The target is a colicin immunity protein from Gammaproteobacteria, possibly a single domain of the full protein.

Target sequence: MDEQLFYEKIGQLLIDAGPSDAKKIIARAELFAEGDGGSYEFDYFNKAGDLNWFDPDGRAVGDLTELLVQLRSHFVMNGLCAGEKAWSGCVVTLDVENIKINIEFKYDN

The starting design, an 80-residue minibinder: MQKLLNEIIEVLRERFGVSEKNILEVKIEPNGEEKDGKPLYDVVAYVRNPDGSRRVLAIPVASEVSPDDVGDGVVVRINN

Predicted starting complex, target first:
């Protein structure tokens, strides 16, 4: 039930799936309304400060989808949504060096 | 296997607007779960957007994935 545990699991997943020289990872997610999948774009900043994309392994994408679907269900079950509808996507920003994660939730327009 | 791949291509085209030429790779891998004693699988597609950027899709399929066809996982490269 602890929202922080979800954030920790997502953060560790992205660290493990991302390039070894990443200092910052960005995952842009859109979850399907049915809760059966999602669409993702992944980027990272390397230690020199350059922005690049990366493609995580398929297992990591599947695991991320499961975590995000579970997090969305957690929001719904606990009345945490910012309206009548659950969020449709999010932008995850992970500062790898400082182990800081931020998740900005997106709601359908 | 061809039936499953055709379904994946159809889902990408019809549901997500991804033409076949923009499908780079499809991975079908066991996800560690089971139903009725059979392993369940994740389907992940790597695609090119119209602007040249990339996205990754975790997609559902209606067909039951047969372990005889997929085993421990399969990677199908299409236009990569």
């Amino acid at each position: 039930m602890d929202e922080q545990l979800f954030y920790e699991k997502i953060g560790q997943l992205l660290i493990d799936a991302g390039p070894s020289d990443a200092k910052k990872i960005i995952a842009r997610a859109e979850l399907f309304a049915e809760g059966d999948g999602g669409s993702y774009e992944f980027d990272y900043f390397n230690k020199a400060g350059d922005l690049n994309w990366f493609d995580p392994d398929g297992r990591a994408v599947g695991d991320l989808t499961e975590l995000l679907v579970q997090l969305r269900s957690h929001f719904v079950m606990n009345g945490l949504c910012a309206g009548e509808k659950a969020w449709s996507g999010c932008v995850v920003t992970l500062d790898v060096e400082n182990i800081k994660i931020n998740i900005e939730f997106k709601y359908d327009n | 296997m061809q039936k499953l791949l055709n379904e994946i291509i159809e889902v990408l085209r019809e549901r997500f607007g991804v033409s076949e030429k923009n499908i780079l790779e499809v991975k079908i891998e066991p996800n560690g779960e089971e139903k009725d004693g059979k392993p369940l699988y994740d389907v992940v597609a790597y695609v090119r957007n119209p602007d040249g950027s990339r996205r990754v899709l975790a997609i559902p399929v209606a067909s039951e994935v047969s372990p005889d066809d997929v085993g421990d996982g399969v990677v199908v490269r299409i236009n990569n």

The site on the target combines strand residues (Gly38 to Phe42, and Trp53), loop residues (including Phe32 and the acidic Glu34, Asp36, Asp55 and Asp57) and a helix bearing Gly58, Arg59, Val61 and Thr65. The binder approaches it mainly with its β-sheet. All structures, and all judgements of whether a mutation strengthens, weakens or preserves binding, are computed rather than measured.

## Round 1: Arg15His

Versus the starting design, Arg15His is predicted to bind about equally well. Arg15, in the binder's first helix, only grazes target Phe32 and Asp36, and histidine makes no persistent contact. Elsewhere, the backbone of binder Pro30 gains a hydrogen bond to target Arg59. Little appears to be at stake at this peripheral position, and the starting design is retained.

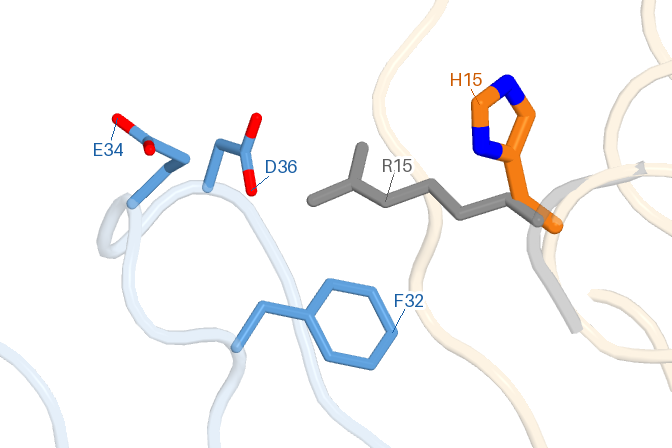
Arg15His near target Phe32, Glu34 and Asp36, with the old side chain in gray, the new one in orange and target residues in blue. In every panel, a dashed line is a polar contact in that particular model; the text follows the consensus of the predictions, so the two can differ.

## Round 2: Ala58Pro

Ala58Pro may render the binder far less potent in predicted binding than the starting design. Ala58 lies in the binder's third strand and forms a main-chain hydrogen bond with target Gly38. Proline lacks an amide hydrogen and restricts the backbone, so it plausibly disrupts this strand pairing, although the variant yields no reliable model of the complex in which to check. Alanine stays.

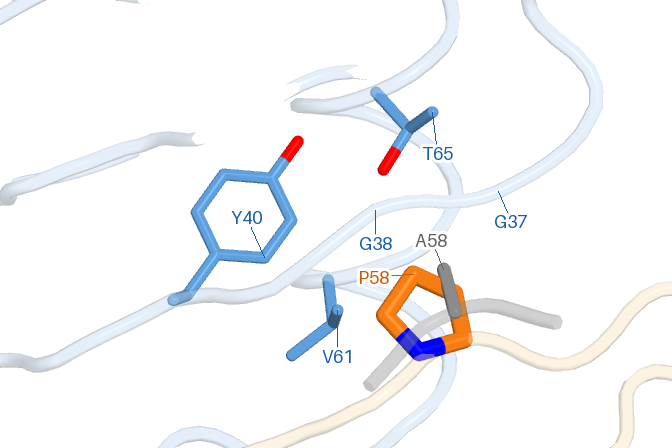
Ala58Pro with target Gly37, Gly38, Tyr40, Val61 and Thr65.

## Round 3: Arg54Trp

If Arg54Trp were made in the starting design, binding would be expected to suffer. Arg54, also in the binder's third strand, rests against target Trp53 and forms a salt bridge with target Asp55. Tryptophan preserves the packing but cannot pair with the carboxylate. Among other changes, binder Tyr46 and Glu29 lose hydrogen bonds to the target helix, which a new contact between binder Ile59 and target Phe32 apparently fails to offset. The mutation is set aside.

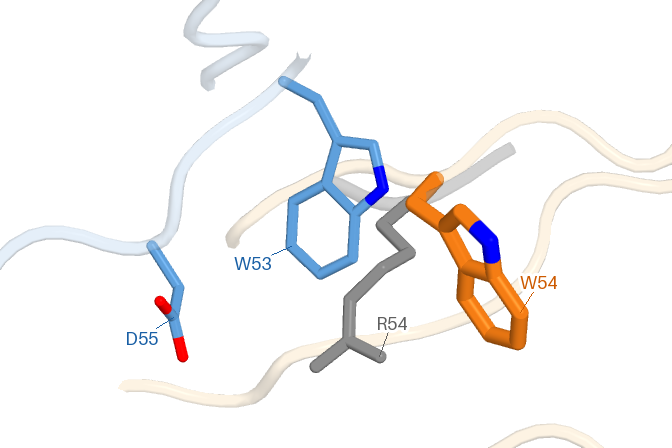
Arg54Trp beside target Trp53 and Asp55.

## Round 4: Arg54Val

Benchmarked against the starting design, the Arg54Val variant ranks far lower for predicted binding. It cannot be placed on the target with confidence, so any explanation is tentative. Valine suits a β-strand, but it is uncharged and probably too short to cover target Trp53, and may therefore forfeit both of arginine's interactions. It is not kept.

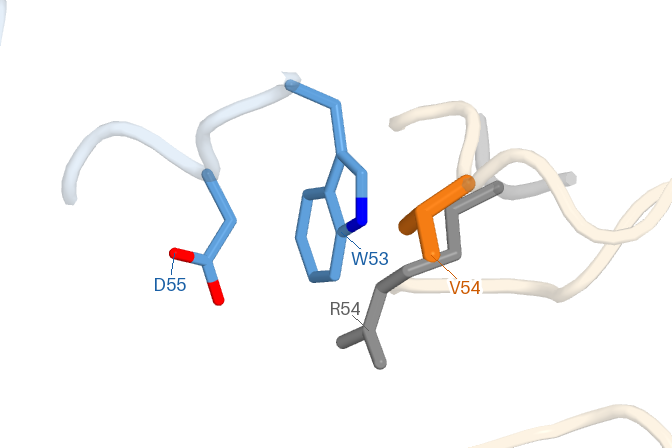
Arg54Val with target Trp53 and Asp55.

## Round 5: Arg54Lys

Versus the starting design, Arg54Lys is predicted to bind worse. Lysine keeps the positive charge and still lies against target Trp53, yet the salt bridge to target Asp55 disappears. Charge alone seems insufficient for that pairing, which may need the reach and geometry of the guanidinium group. Arginine is retained.

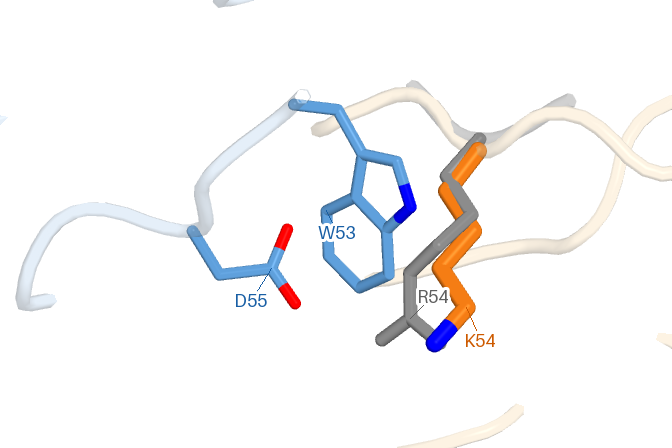
Arg54Lys next to target Trp53 and Asp55.

## Round 6: Lys27Gln

Lys27Gln may render the binder far more potent than the starting design, according to the prediction. In the binder's first strand, the lysine's salt bridge with target Asp57 gives way to a glutamine hydrogen bond with the backbone of target Gly58. Binder Glu29 no longer sits close to the like-charged target Asp57, and it exchanges a hydrogen bond to the backbone of target Arg59 for a salt bridge with that residue. Binder Glu33 also clears target Glu66, while binder Ile59 meets target Phe32.

The gain may thus come as much from relieving repulsion nearby as from the new hydrogen bond. This variant becomes the best design so far.

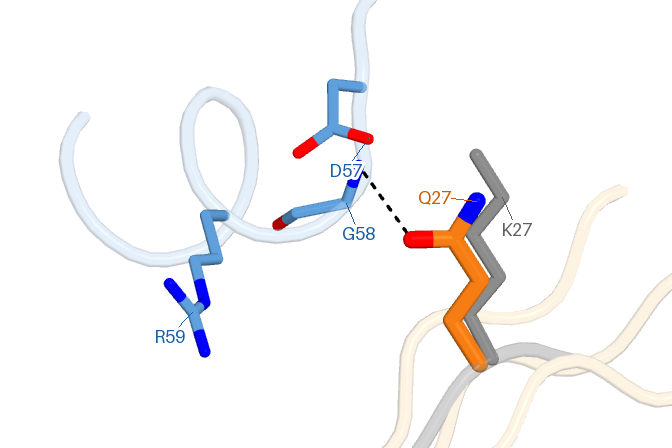
Lys27Gln with target Asp57, Gly58 and Arg59.

## Round 7: Val75Lys

If Val75Lys were added to the best design so far, binding would be expected to improve. Val75, in the binder's fourth strand, has no lasting contact with the target, whereas lysine reaches target Asp57. The likely benefit is that this aspartate regains a salt bridge from a new direction while binder Gln27 remains in place. The mutation is carried forward.

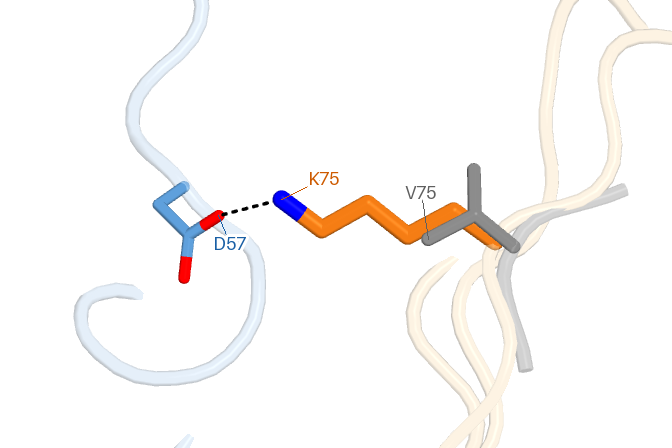
Val75Lys and target Asp57.

## Round 8: Ala58Phe

Benchmarked against the best design so far, the Ala58Phe variant ranks about equally for computed binding. The main-chain bond to target Gly38 survives, and the ring settles against Val61, Gly62 and Thr65 of the target helix. Binder Asn49 gains a hydrogen bond to target Glu41, while binder Arg15 loses a salt bridge it had acquired with target Asp36. The extra bulk fits but brings no evident net benefit, so alanine stays.

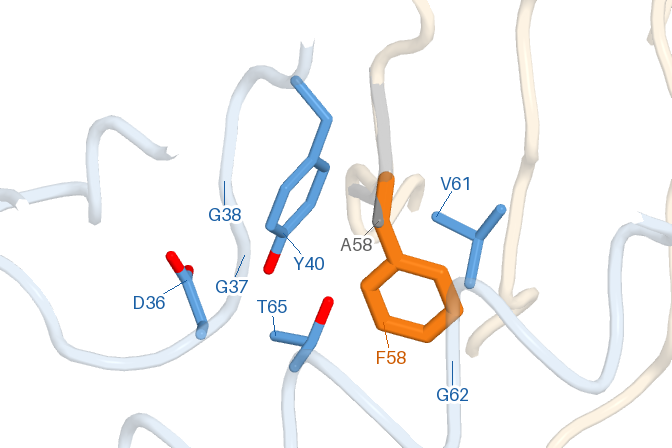
Ala58Phe among target residues including Gly38, Val61, Gly62 and Thr65.

## Round 9: Glu29Phe

Versus the best design so far, Glu29Phe is predicted to bind better. Glu29, in the binder's first strand, both touches target Arg59 and pairs with its charge. Phenylalanine gives up the salt bridge but covers target Gly58 as well as Arg59, and the backbone of binder Asp72 gains a hydrogen bond to that arginine. A glycine and the stem of an arginine offer a flat surface that plausibly suits an aromatic ring. The mutation joins Lys27Gln/Val75Lys.

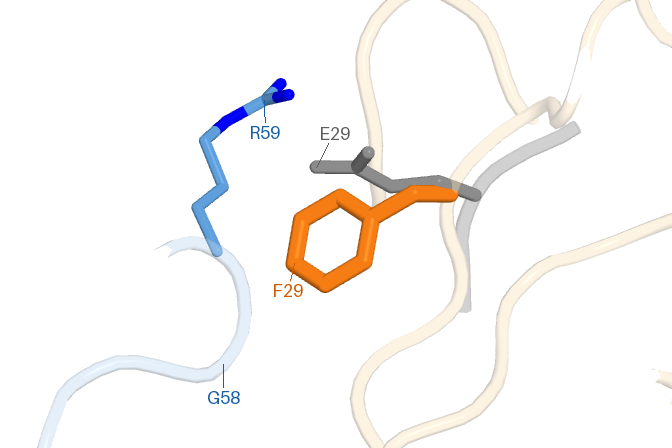
Glu29Phe beside target Gly58 and Arg59.

## Round 10: Arg54Lys in a new background

Arg54Lys may leave the binder about as potent in predicted binding as the best design so far. As in round 5, lysine keeps the contact with target Trp53 and loses the salt bridge to target Asp55, so the local contacts do not explain the different outcome. Perhaps the mutations adopted since then make the interface less reliant on that bridge. Arg54 is kept.

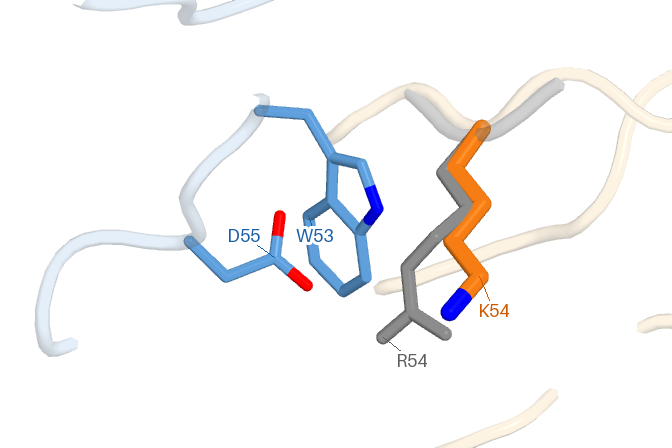
Arg54Lys with target Trp53 and Asp55.

## Round 11: Val56Trp

If Val56Trp were made in the best design so far, predicted binding would be severely compromised. Val56, in the binder's third strand, pairs its backbone with target Tyr40 and nestles against target Phe42 and Val61. Tryptophan keeps these contacts and extends to target Pro56 and Gly58, and binder Arg55 gains a hydrogen bond to target Ser39. However, binder Tyr46 loses its hydrogen bonds to the backbone of that same proline and glycine, and binder Arg54 comes off target Trp53. The indole appears to crowd out its neighbours, and it is rejected.

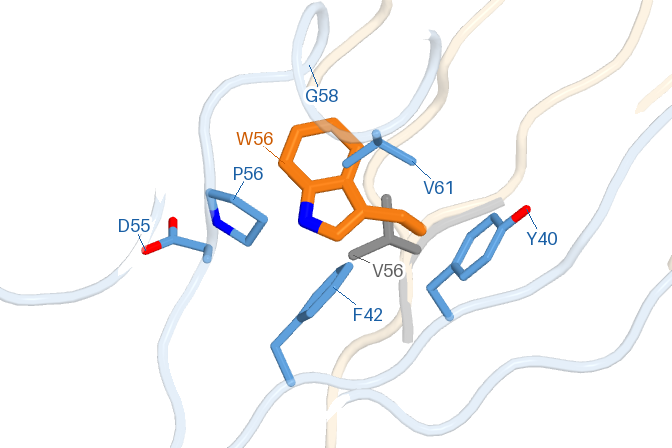
Val56Trp among target Tyr40, Phe42, Asp55, Pro56, Gly58 and Val61.

## Round 12: Val56Asn

Benchmarked against the best design so far, the Val56Asn variant ranks lower for modelled binding. The binder shifts on the target, and asparagine leaves target Tyr40, Phe42 and Val61 for Trp53 and Asp55, hydrogen bonding to the latter. Some contacts form elsewhere, but binder Arg54 loses both its partners and binder Leu57 parts from target Ser39. A polar amide seems poorly matched to the hydrophobic patch that valine occupies, and valine is retained.

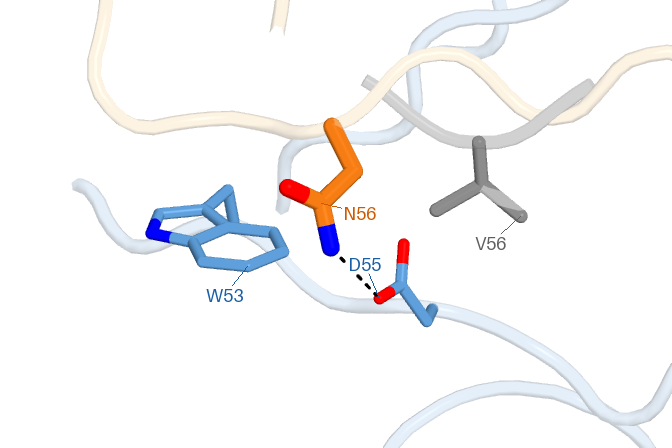
Val56Asn near target Trp53 and Asp55, with the old binder superimposed on the new pose.

## Round 13: Ile78Val

Versus the best design so far, Ile78Val is predicted to bind about as well. Neither side chain at this binder loop position engages the target consistently, which probably explains why removing a methyl group matters so little. The design is unchanged.

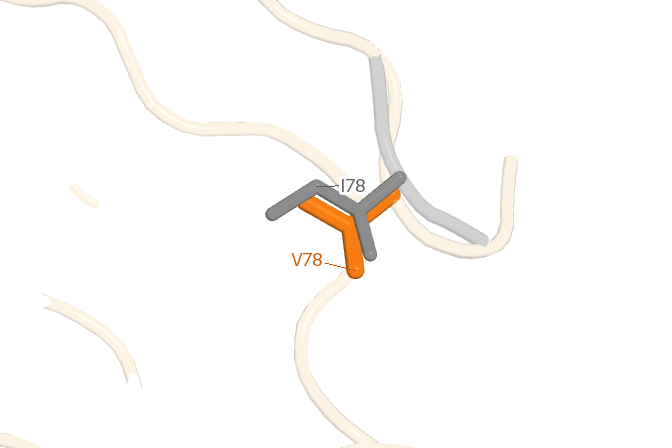
Ile78Val, with no target residue near enough to be drawn.

## Round 14: Ala58Ser

Ala58Ser may leave the binder's predicted potency level with that of the best design so far. Serine preserves the main-chain bond to target Gly38, and it also touches and hydrogen bonds to target Thr65. The new bond may merely replace one that the hydroxyl would make with water. The mutation is not adopted.

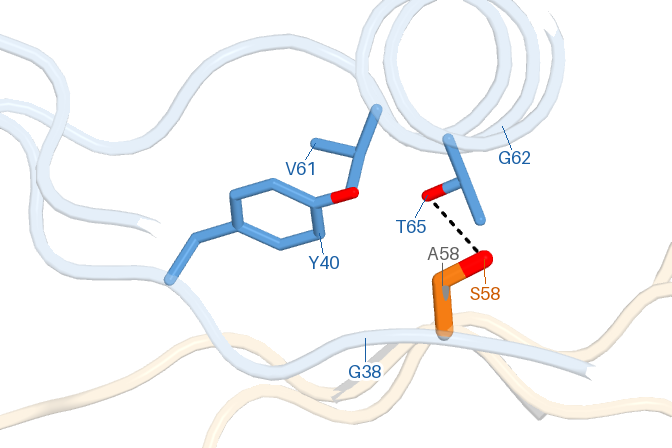
Ala58Ser with target Gly38, Tyr40, Val61, Gly62 and Thr65.

## Round 15: Arg55Glu

If Arg55Glu were made in the best design so far, binding would be expected to stay much the same. Arg55, in the binder's third strand, only brushes target Ser39, Tyr40 and Glu41, while glutamate forms a hydrogen bond to that serine. Tolerance of a charge reversal suggests that this side chain contributes little, and arginine remains.

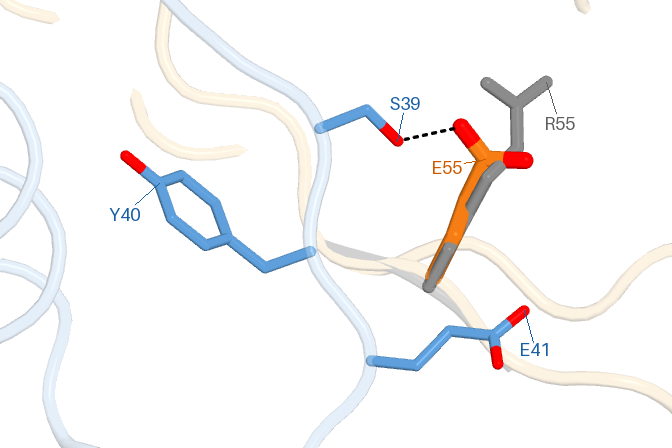
Arg55Glu alongside target Ser39, Tyr40 and Glu41.

## Round 16: Ala58Arg

Benchmarked against the best design so far, the Ala58Arg variant ranks about equally for predicted binding. Arginine keeps the bond to target Gly38, runs along target Val61, Gly62 and Thr65, and forms a salt bridge with target Glu66. Since alanine, phenylalanine, serine and arginine perform alike and only proline fails, this position appears to act chiefly through its backbone. Alanine is again kept.

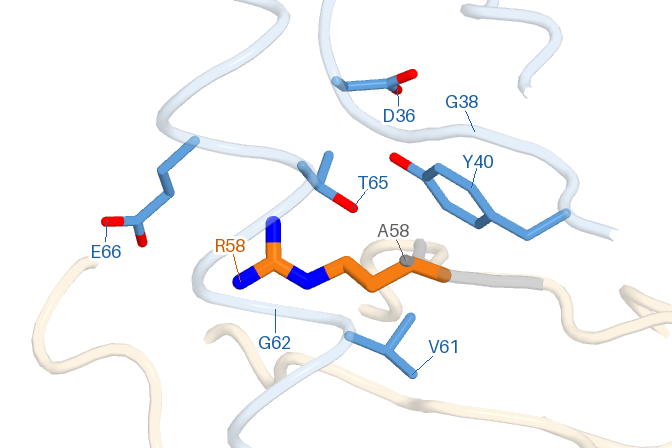
Ala58Arg among target residues including Gly38, Val61, Gly62, Thr65 and Glu66.

## Round 17: Leu57Ile

Versus the best design so far, Leu57Ile is predicted to bind about equally well. Leu57, in the binder's third strand, contacts target Phe32 and Ser39, whereas isoleucine touches only the phenylalanine. Preserving the hydrophobic contact seems sufficient, but the exchange offers no advantage and leucine stays.

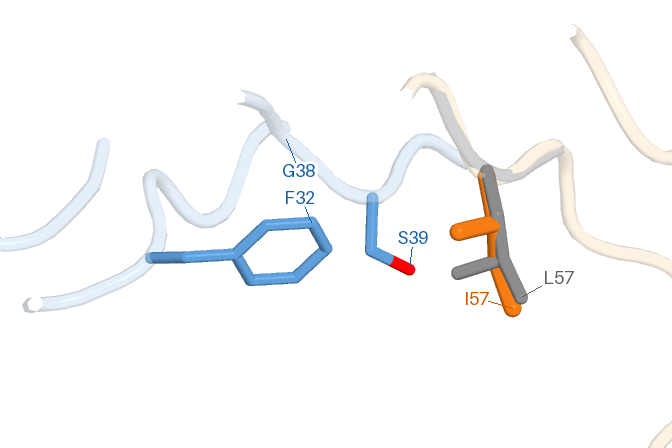
Leu57Ile with target Phe32, Gly38 and Ser39.

## The final design and what the predictions favor

The best design overall is Lys27Gln/Glu29Phe/Val75Lys. It ranks far above the starting design for predicted binding, and its interface is modelled with confidence.

Final sequence: MQKLLNEIIEVLRERFGVSEKNILEVQIFPNGEEKDGKPLYDVVAYVRNPDGSRRVLAIPVASEVSPDDVGDGVKVRINN

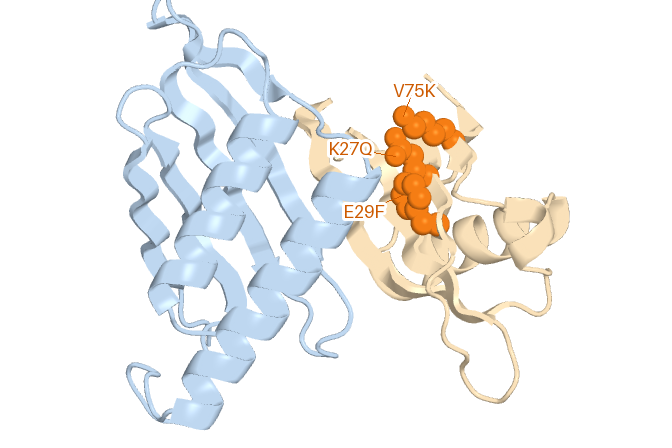
The whole final complex, with the target in pale blue, the binder in pale orange and side chains that differ from the start as orange spheres.

The predictions favor a binder whose third strand pairs with target Tyr40 and Gly38 through the backbone of positions 56 and 58. Position 56 does best with compact, hydrophobic valine against target Phe42 and Val61, leaving room for binder Tyr46 to bond to the target backbone. Position 58 accepts small, aromatic or charged side chains. Arginine is the safest choice at binder position 54, engaging both target Trp53 and Asp55, and lysine matches it only in the improved background. Hydrophobic binder residues at 16, 57 and 59 surround target Phe32.

Around the start of the target helix, the predictions favor neutral glutamine at binder position 27 for the backbone of target Gly58, an aromatic ring at 29 over target Gly58 and Arg59, and lysine at 75 opposite target Asp57. They disfavor proline at binder position 58, bulky tryptophan or polar asparagine at 56, valine or tryptophan at 54 and, more tentatively, acidic side chains held close to target Asp57 or Glu66.